# Reading a nanobody's grip on a VapC-family toxin, mutation by mutation

The surface this binder covers is a mixed one. A greasy patch of leucine, valine and phenylalanine sits beside a run of acidic residues, with a glutamine close by. The target is a VapC-family toxin from a type II toxin-antitoxin system of Bacteroidota, and the binder is a nanobody.

Target sequence: MNGNKVVLDSNIIIYLTKKQVEGTFLLNYDEVYVSIVAYMEVLGFHFTDPQEQQGTEEFLRQVEIIHTDFLIADFVIGYRKTRKIKLPDAITLATARRLNADLITVNEQDFRGLDPLVRIVVPPLIDR

Starting nanobody: EVQLVESGGGLVQAGGSLRLSCVASGIDKIMSRKAWYRQPPGNERDWVATIFADFTKLADSVKGRFTVSRDNAKNTLYLQMNSLEPEDTATYYCWDRRNKIWGQGTLVTVSS

Predicted starting complex, target first:
């Protein structure tokens, strides 16, 4: 049963910090994960607002960071043989597959159909 | 080792207010996923509220009357209970979803 684990892509973390996604969906999951690559992408982002950077850092202290191991690497290799996909995206998807977790993203299109065993979830956007 | 200790329970008349505290210690961070549950006498534990970071959700039965918040400096989670009803009488427990650890509970009794 897959039900209660989630991996966040880097854009979702930024959207949460900027309040462009309503984050209460995270309350339905027992375990929240971020790949080491998504962690690097998010904290490598140039924030213009120091409060957004601080909030993002505080959020990331609460999630589990998953390092890439050989099992994740094997999934990544398979994905990149099937489709032209950016390496960070492939690692994020492979991390979700490795953990039997949902993948939360703003861009389902980047992942659609690549791994049928990973459920792709797009949370509701906060409309203006 | 993660430990959770609840406090703030007591006897209060209907319509009154109480604030419960849950102090977390050990490696656990107070900003991690926590929840409040309550167990009425002779009944099962019922979910009351969940908090993760700044995101919160409350059970329908307490929405509008209860709020949940945290104080990171004190490693403390709060449950503010207003407009208490006799049906709110229960032992209230703090729950860490990540470590699957319960606190010892604090008894709230609401008299009519």

Numbering runs sequentially along each chain shown, so it won't match standard antibody schemes.

In the starting model, F52 and F55 in the binder's CDR2 cover the greasy patch: F52 lies on the target's L26 and V32, F55 on G23, L26 and L27. M31 in CDR1 rests on Q62. In CDR3, R97 pairs with D30 and R98 with E64, both through salt bridges.

All structures and outcomes here are computed, not measured: each verdict on binding reflects how a structure prediction model judged the interface. Each variant is compared with the parent, meaning the best design so far.

## 1. I30V

Does the I30V variant, mutated in CDR1, bind the target more poorly than the parent? No, it is predicted to bind more strongly. I30 has no lasting contact with the target, while V30 settles against the target's Q62. Valine is the smaller of two greasy side chains, which may help it fit there. V30 is carried forward.

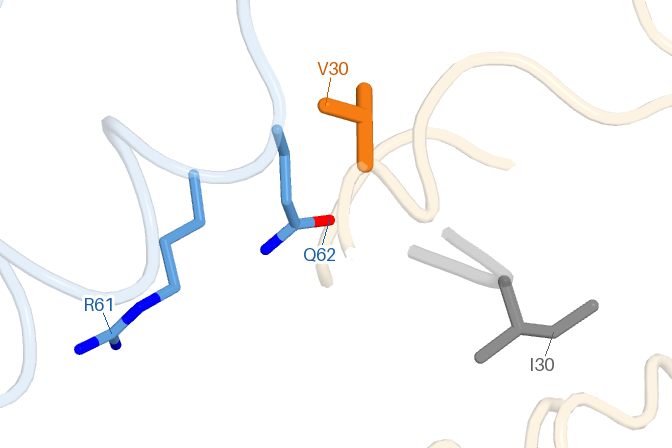
I30V in close-up, with the old side chain gray, the new one orange and the target's R61 and Q62 blue. Only one of the repeated predictions is pictured each time, with dashes for its possible hydrogen bonds; only those that persist from model to model count as bonds in the text.

## 2. F52I

Is binding preserved, improved or reduced when F52, in the middle of CDR2, becomes isoleucine? Reduced, according to the model. In the parent, F52 lies across the target's L26, V32, F59 and Q62. With I52 the model finds no placement it trusts, so there are no new contacts to read. Isoleucine is smaller and not aromatic, and may cover too little here. The parent keeps F52.

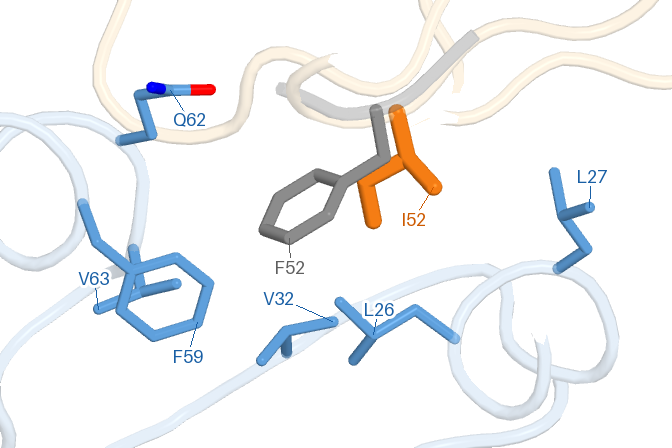
F52I beside the target's L26, L27, V32, F59, Q62 and V63.

## 3. R33D

Would R33D, in CDR1, damage the interface? Yes, predicted binding suffers. The parent's R33 side chain hydrogen-bonds to the backbone of the target's D30 and lies along D30 and E31. The mutation puts a negative charge beside those two acids, and repulsion is the likely reason the model no longer finds a dependable pose. R33 stays.

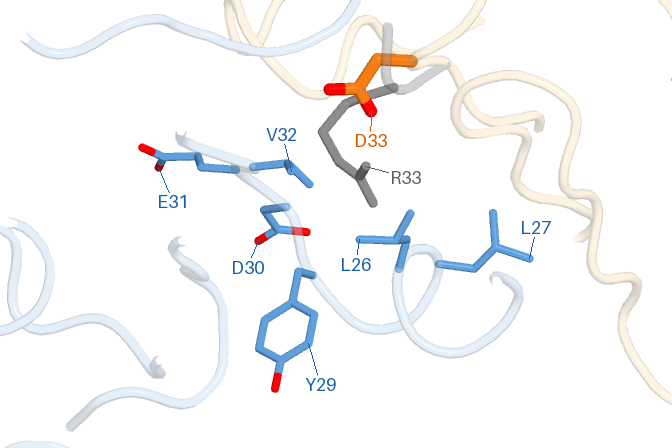
R33D laid onto the earlier design's pose, near the target's D30, E31 and neighboring residues.

## 4. F55L

What happens to binding with F55L, in CDR2? A predicted reduction. F55 covers the target's G23, L26 and L27, and the leucine variant gives no reliable pose. Leucine is greasy too, so greasiness alone doesn't seem to be enough; the loss of a broad aromatic ring may be what hurts. F55 stays in the parent.

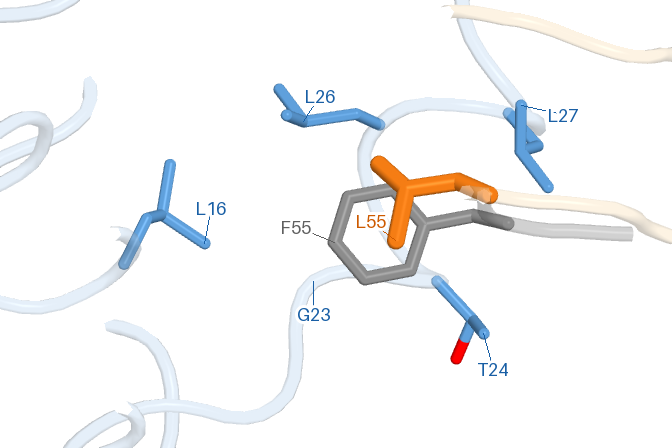
F55L against the target's L16, G23, T24, L26 and L27.

## 5. M31G/A53V/D54M/F55Y

Should a variant with M31G in CDR1 and A53V, D54M and F55Y in CDR2 be prioritized? Yes, predicted binding rises. G31 still only grazes the target's Q62, as M31 did. V53 now rests on F59 and Q62, where A53 made only light contact, and M54 reaches F59, where D54 touched nothing lasting. Y55 keeps its hold on G23, L26 and L27.

The pose also shifts: K29 gains E64, while F52 trades F59 and Q62 for Y29 and D30. Added greasy contact in CDR2 may help, but the four mutations can't be separated. All four are carried forward.

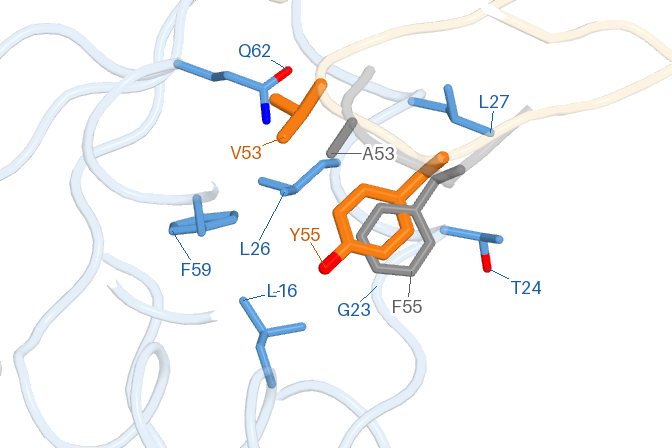
F55Y and A53V near the target's G23, L26, L27, F59 and Q62.

## 6. K29V/T50Q

Does pairing K29V, in CDR1, with T50Q, in CDR2, weaken binding relative to the parent? Yes, by prediction. V29 loses the contact K29 made with the target's E64, and Q50 loses T50's slight touch on L27. New backbone-to-backbone hydrogen bonds, from G31 to V32 and Q62 and from R33 to D30, don't make up for it. Losing a positive charge near E64 may matter, though the pair was tested only together. Neither mutation is kept.

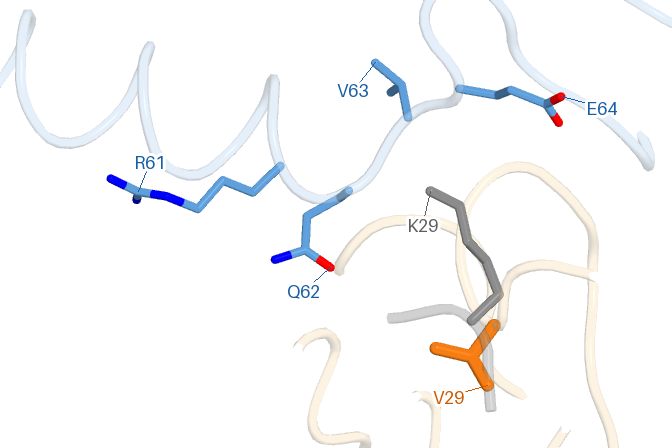
K29V near the target's R61, Q62, V63 and E64.

## 7. V53P

Is binding preserved, improved or reduced by V53P, in CDR2? Reduced, and by a large margin in the model's view. V53 sits on the target's F59 and Q62; with P53, no trustworthy pose remains. Proline's rigid ring restricts the backbone, which may keep the loop from taking the shape it needs. The parent holds on to V53.

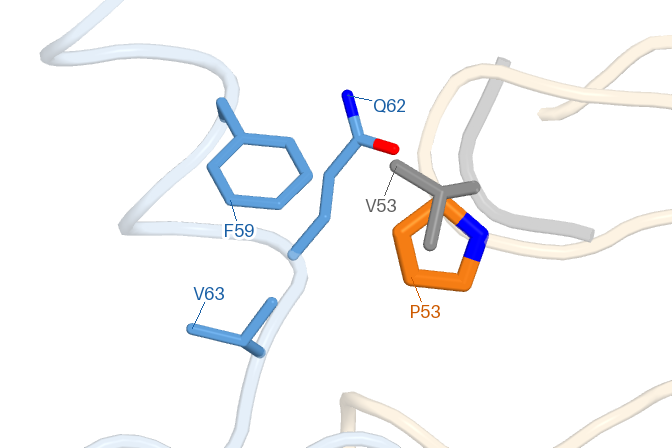
V53P beside the target's F59, Q62 and V63.

## 8. R97L/R98N

Would swapping both CDR3 arginines, as R97L/R98N, harm the interface? Yes, binding is expected to drop. R97's salt bridge with the target's D30 and R98's with E64 both vanish; L97 finds no steady partner and N98 only brushes Q62. The pose moves, returning F52 to F59 and Q62. Losing two positive charges opposite acids is the likely cause, though the pair doesn't show which arginine matters more. Both stay.

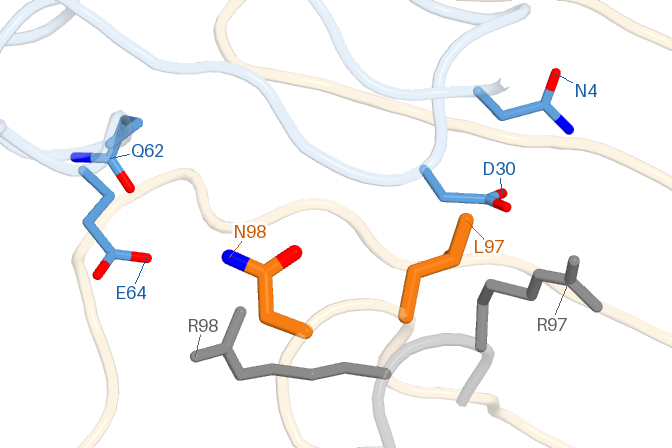
R97L and R98N near the target's N4, D30, Q62 and E64.

## 9. V30Y/G31L/R33F/Y55F

What is the outcome of V30Y, G31L and R33F in CDR1 combined with Y55F in CDR2? A predicted reduction, despite plenty of contact. Y30 moves from the target's Q62 to V63 and E64, and L31 grazes Q62 much as G31 did. F33 lies on L26, L27, Y29, D30 and V32 but gives up R33's salt bridge with D30 and its hydrogen bonds to the backbone of L27 and Y29. F55 no longer reaches L27. The lost charge pairing is a plausible factor, but no single mutation can be blamed. None is kept.

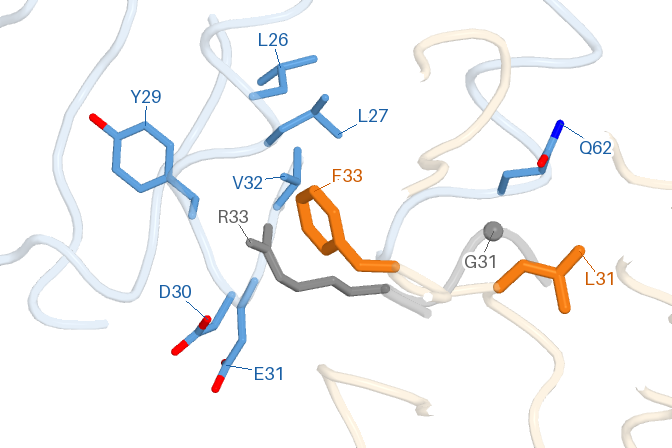
R33F and G31L among the target's L26, L27, Y29, D30, E31, V32 and Q62.

## 10. R98K

Is R98K, in CDR3, worth prioritizing? No, predicted binding falls, even though the charge is preserved. R98 forms a salt bridge with the target's E64; K98 leans on E31 instead, and that salt bridge is gone. Arginine's larger charged group may hold E64 more readily in this setting. R98 remains.

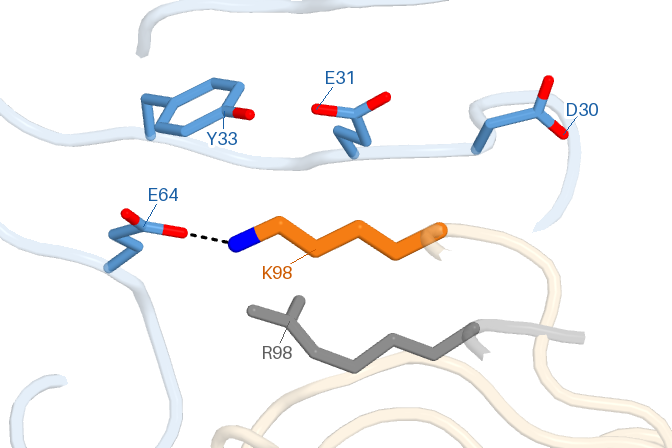
R98K near the target's D30, E31, Y33 and E64.

## 11. Y55L

Does the Y55L variant, mutated in CDR2, bind more weakly than the parent? Yes, by the model's estimate. Yet L55 still touches the target's G23, L26 and L27, just as Y55 does, and M54 even gains E58. The contact list therefore doesn't explain the drop. Losing the aromatic ring is a reasonable suspect. Y55 stays.

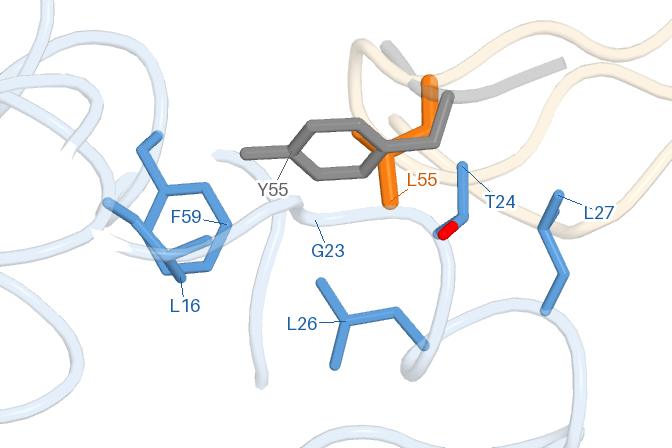
Y55L against the target's G23, L26, L27 and F59.

## 12. F52I

Is binding preserved, improved or reduced when F52I is tried again, now in the changed parent? Improved, the model predicts. F52 lies on the target's Y29, D30, E31 and V32; I52 covers L26, L27, Y29, D30 and V32, adding two leucines and giving up E31. New backbone hydrogen bonds join G31 to V32 and R33 to D30. A compact greasy side chain may suit this pose better than it suited the earlier one. I52 is carried forward.

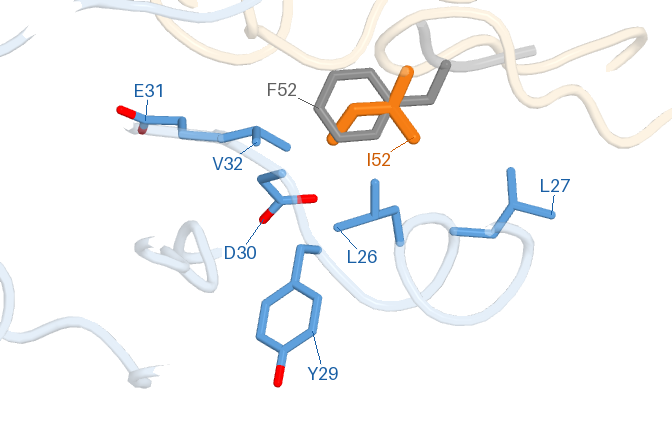
F52I beside the target's L26, L27, Y29, D30, E31 and V32.

## 13. G31R/I52V/T56P/R98K

Would G31R in CDR1, I52V and T56P in CDR2, and R98K in CDR3 together damage the interface? No, predicted binding is about the same. R31 loses G31's backbone hydrogen bonds with the target's V32 and Q62, and V52 keeps L26 and L27 but drops Y29, D30 and V32. P56 brushes L27, as T56 did. K98 retains the salt bridges with E31 and E64. Gains and losses may cancel, but the combination hides each share. The parent is unchanged.

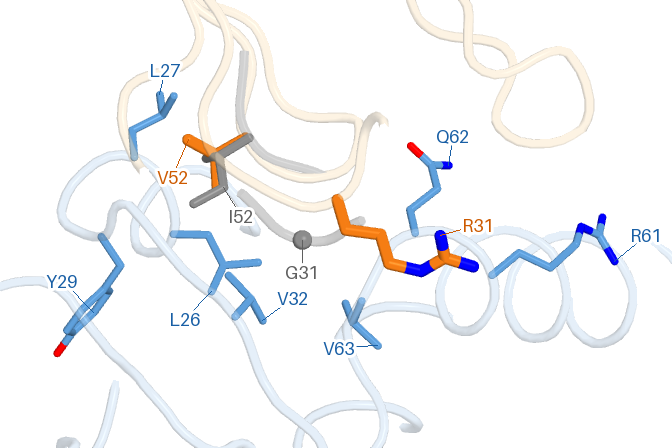
I52V and G31R near the target's L26, L27, Y29, V32, R61, Q62 and V63.

## 14. V30W

What does V30W, in CDR1, do to binding? Nothing meaningful, by prediction. V30 rests on the target's Q62 and V63, whereas W30 is held to Q62 by a backbone-to-backbone hydrogen bond. Elsewhere, I52 loses Y29 and R98 loses its packing on E31. The larger aromatic side chain seems to bring no clear benefit. V30 stays.

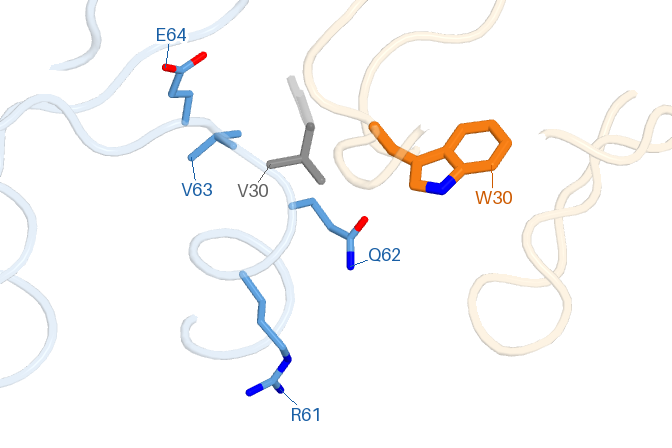
V30W near the target's R61, Q62, V63 and E64.

## 15. I52R

Should I52R, in CDR2, be made? It is a poor candidate: predicted binding falls sharply. I52 nestles among the target's L26, L27, Y29, D30 and V32, and with R52 the model has no pose it can stand behind. Burying a charged side chain against leucines and a valine is probably costly, even with D30 nearby. I52 stays.

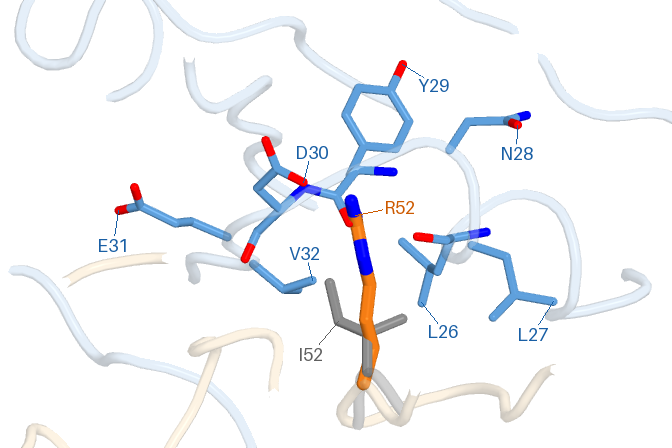
I52R laid onto the earlier design's pose, near the target's L26, L27, Y29, D30 and V32.

## 16. R33K/K34N

Does R33K/K34N, a neighboring pair in CDR1, bind more poorly than the parent? No, it is predicted to bind more strongly. K33 keeps the salt bridge with the target's D30 and the side-chain hydrogen bonds to the backbone of L27 and Y29. Position 34 has no steady contact before or after. Nearby, S32 gains hydrogen bonds to E31, while V30 lets go of Q62 and V63. Keeping the positive charge at 33 fits the result, but the pair can't be split. Both mutations are carried forward.

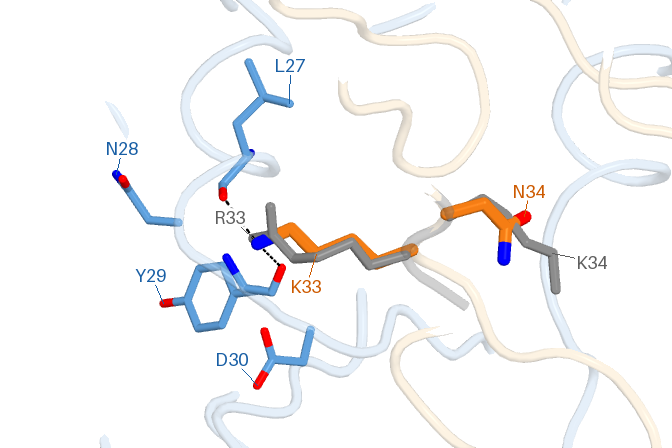
R33K and K34N near the target's L27, N28, Y29 and D30.

## What this target wants from a binder

The last variant is the best design overall, predicted to be far better than the start:

Final nanobody: EVQLVESGGGLVQAGGSLRLSCVASGIDKVGSKNAWYRQPPGNERDWVATIIVMYTKLADSVKGRFTVSRDNAKNTLYLQMNSLEPEDTATYYCWDRRNKIWGQGTLVTVSS

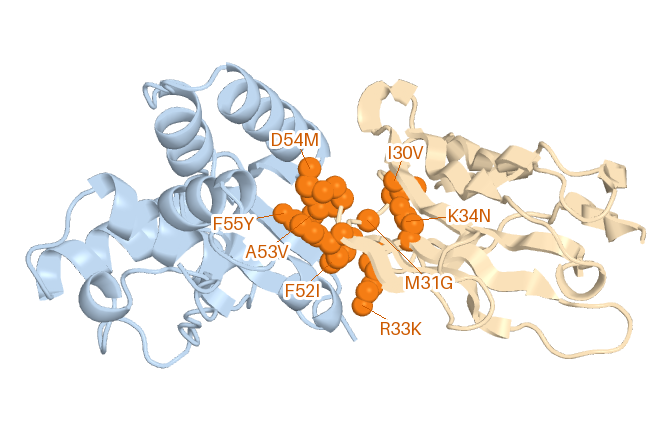
The whole final complex, target pale blue and binder pale orange, with side chains that differ from the start as orange spheres.

For the target's greasy patch, the predictions favor a well-filled CDR2. Position 55 wants an aromatic ring: leucine lost out to both phenylalanine and tyrosine. Position 52 depends on its surroundings, since isoleucine failed in one parent and helped in a later one; arginine there looks very costly. Valine at 53 sits well on F59 and Q62, and proline should be avoided. M54 adds contact with F59, though its own value was never isolated.

For the acidic stretch, the predictions favor positive charge. Position 33 wants arginine or lysine facing D30, and aspartate is a poor choice. In CDR3, R97 pairs with D30 and R98 with E31 and E64. Removing both arginines together hurt. Lysine at 98 was worse alone in one parent but tolerated within a later combination, so arginine is the safer pick.

At the edge, position 30 is more forgiving: valine improved on isoleucine, and tryptophan merely matched valine. The roles of positions 31 and 34 remain open, because they changed only alongside others. Whether any of these designs truly binds is still unknown.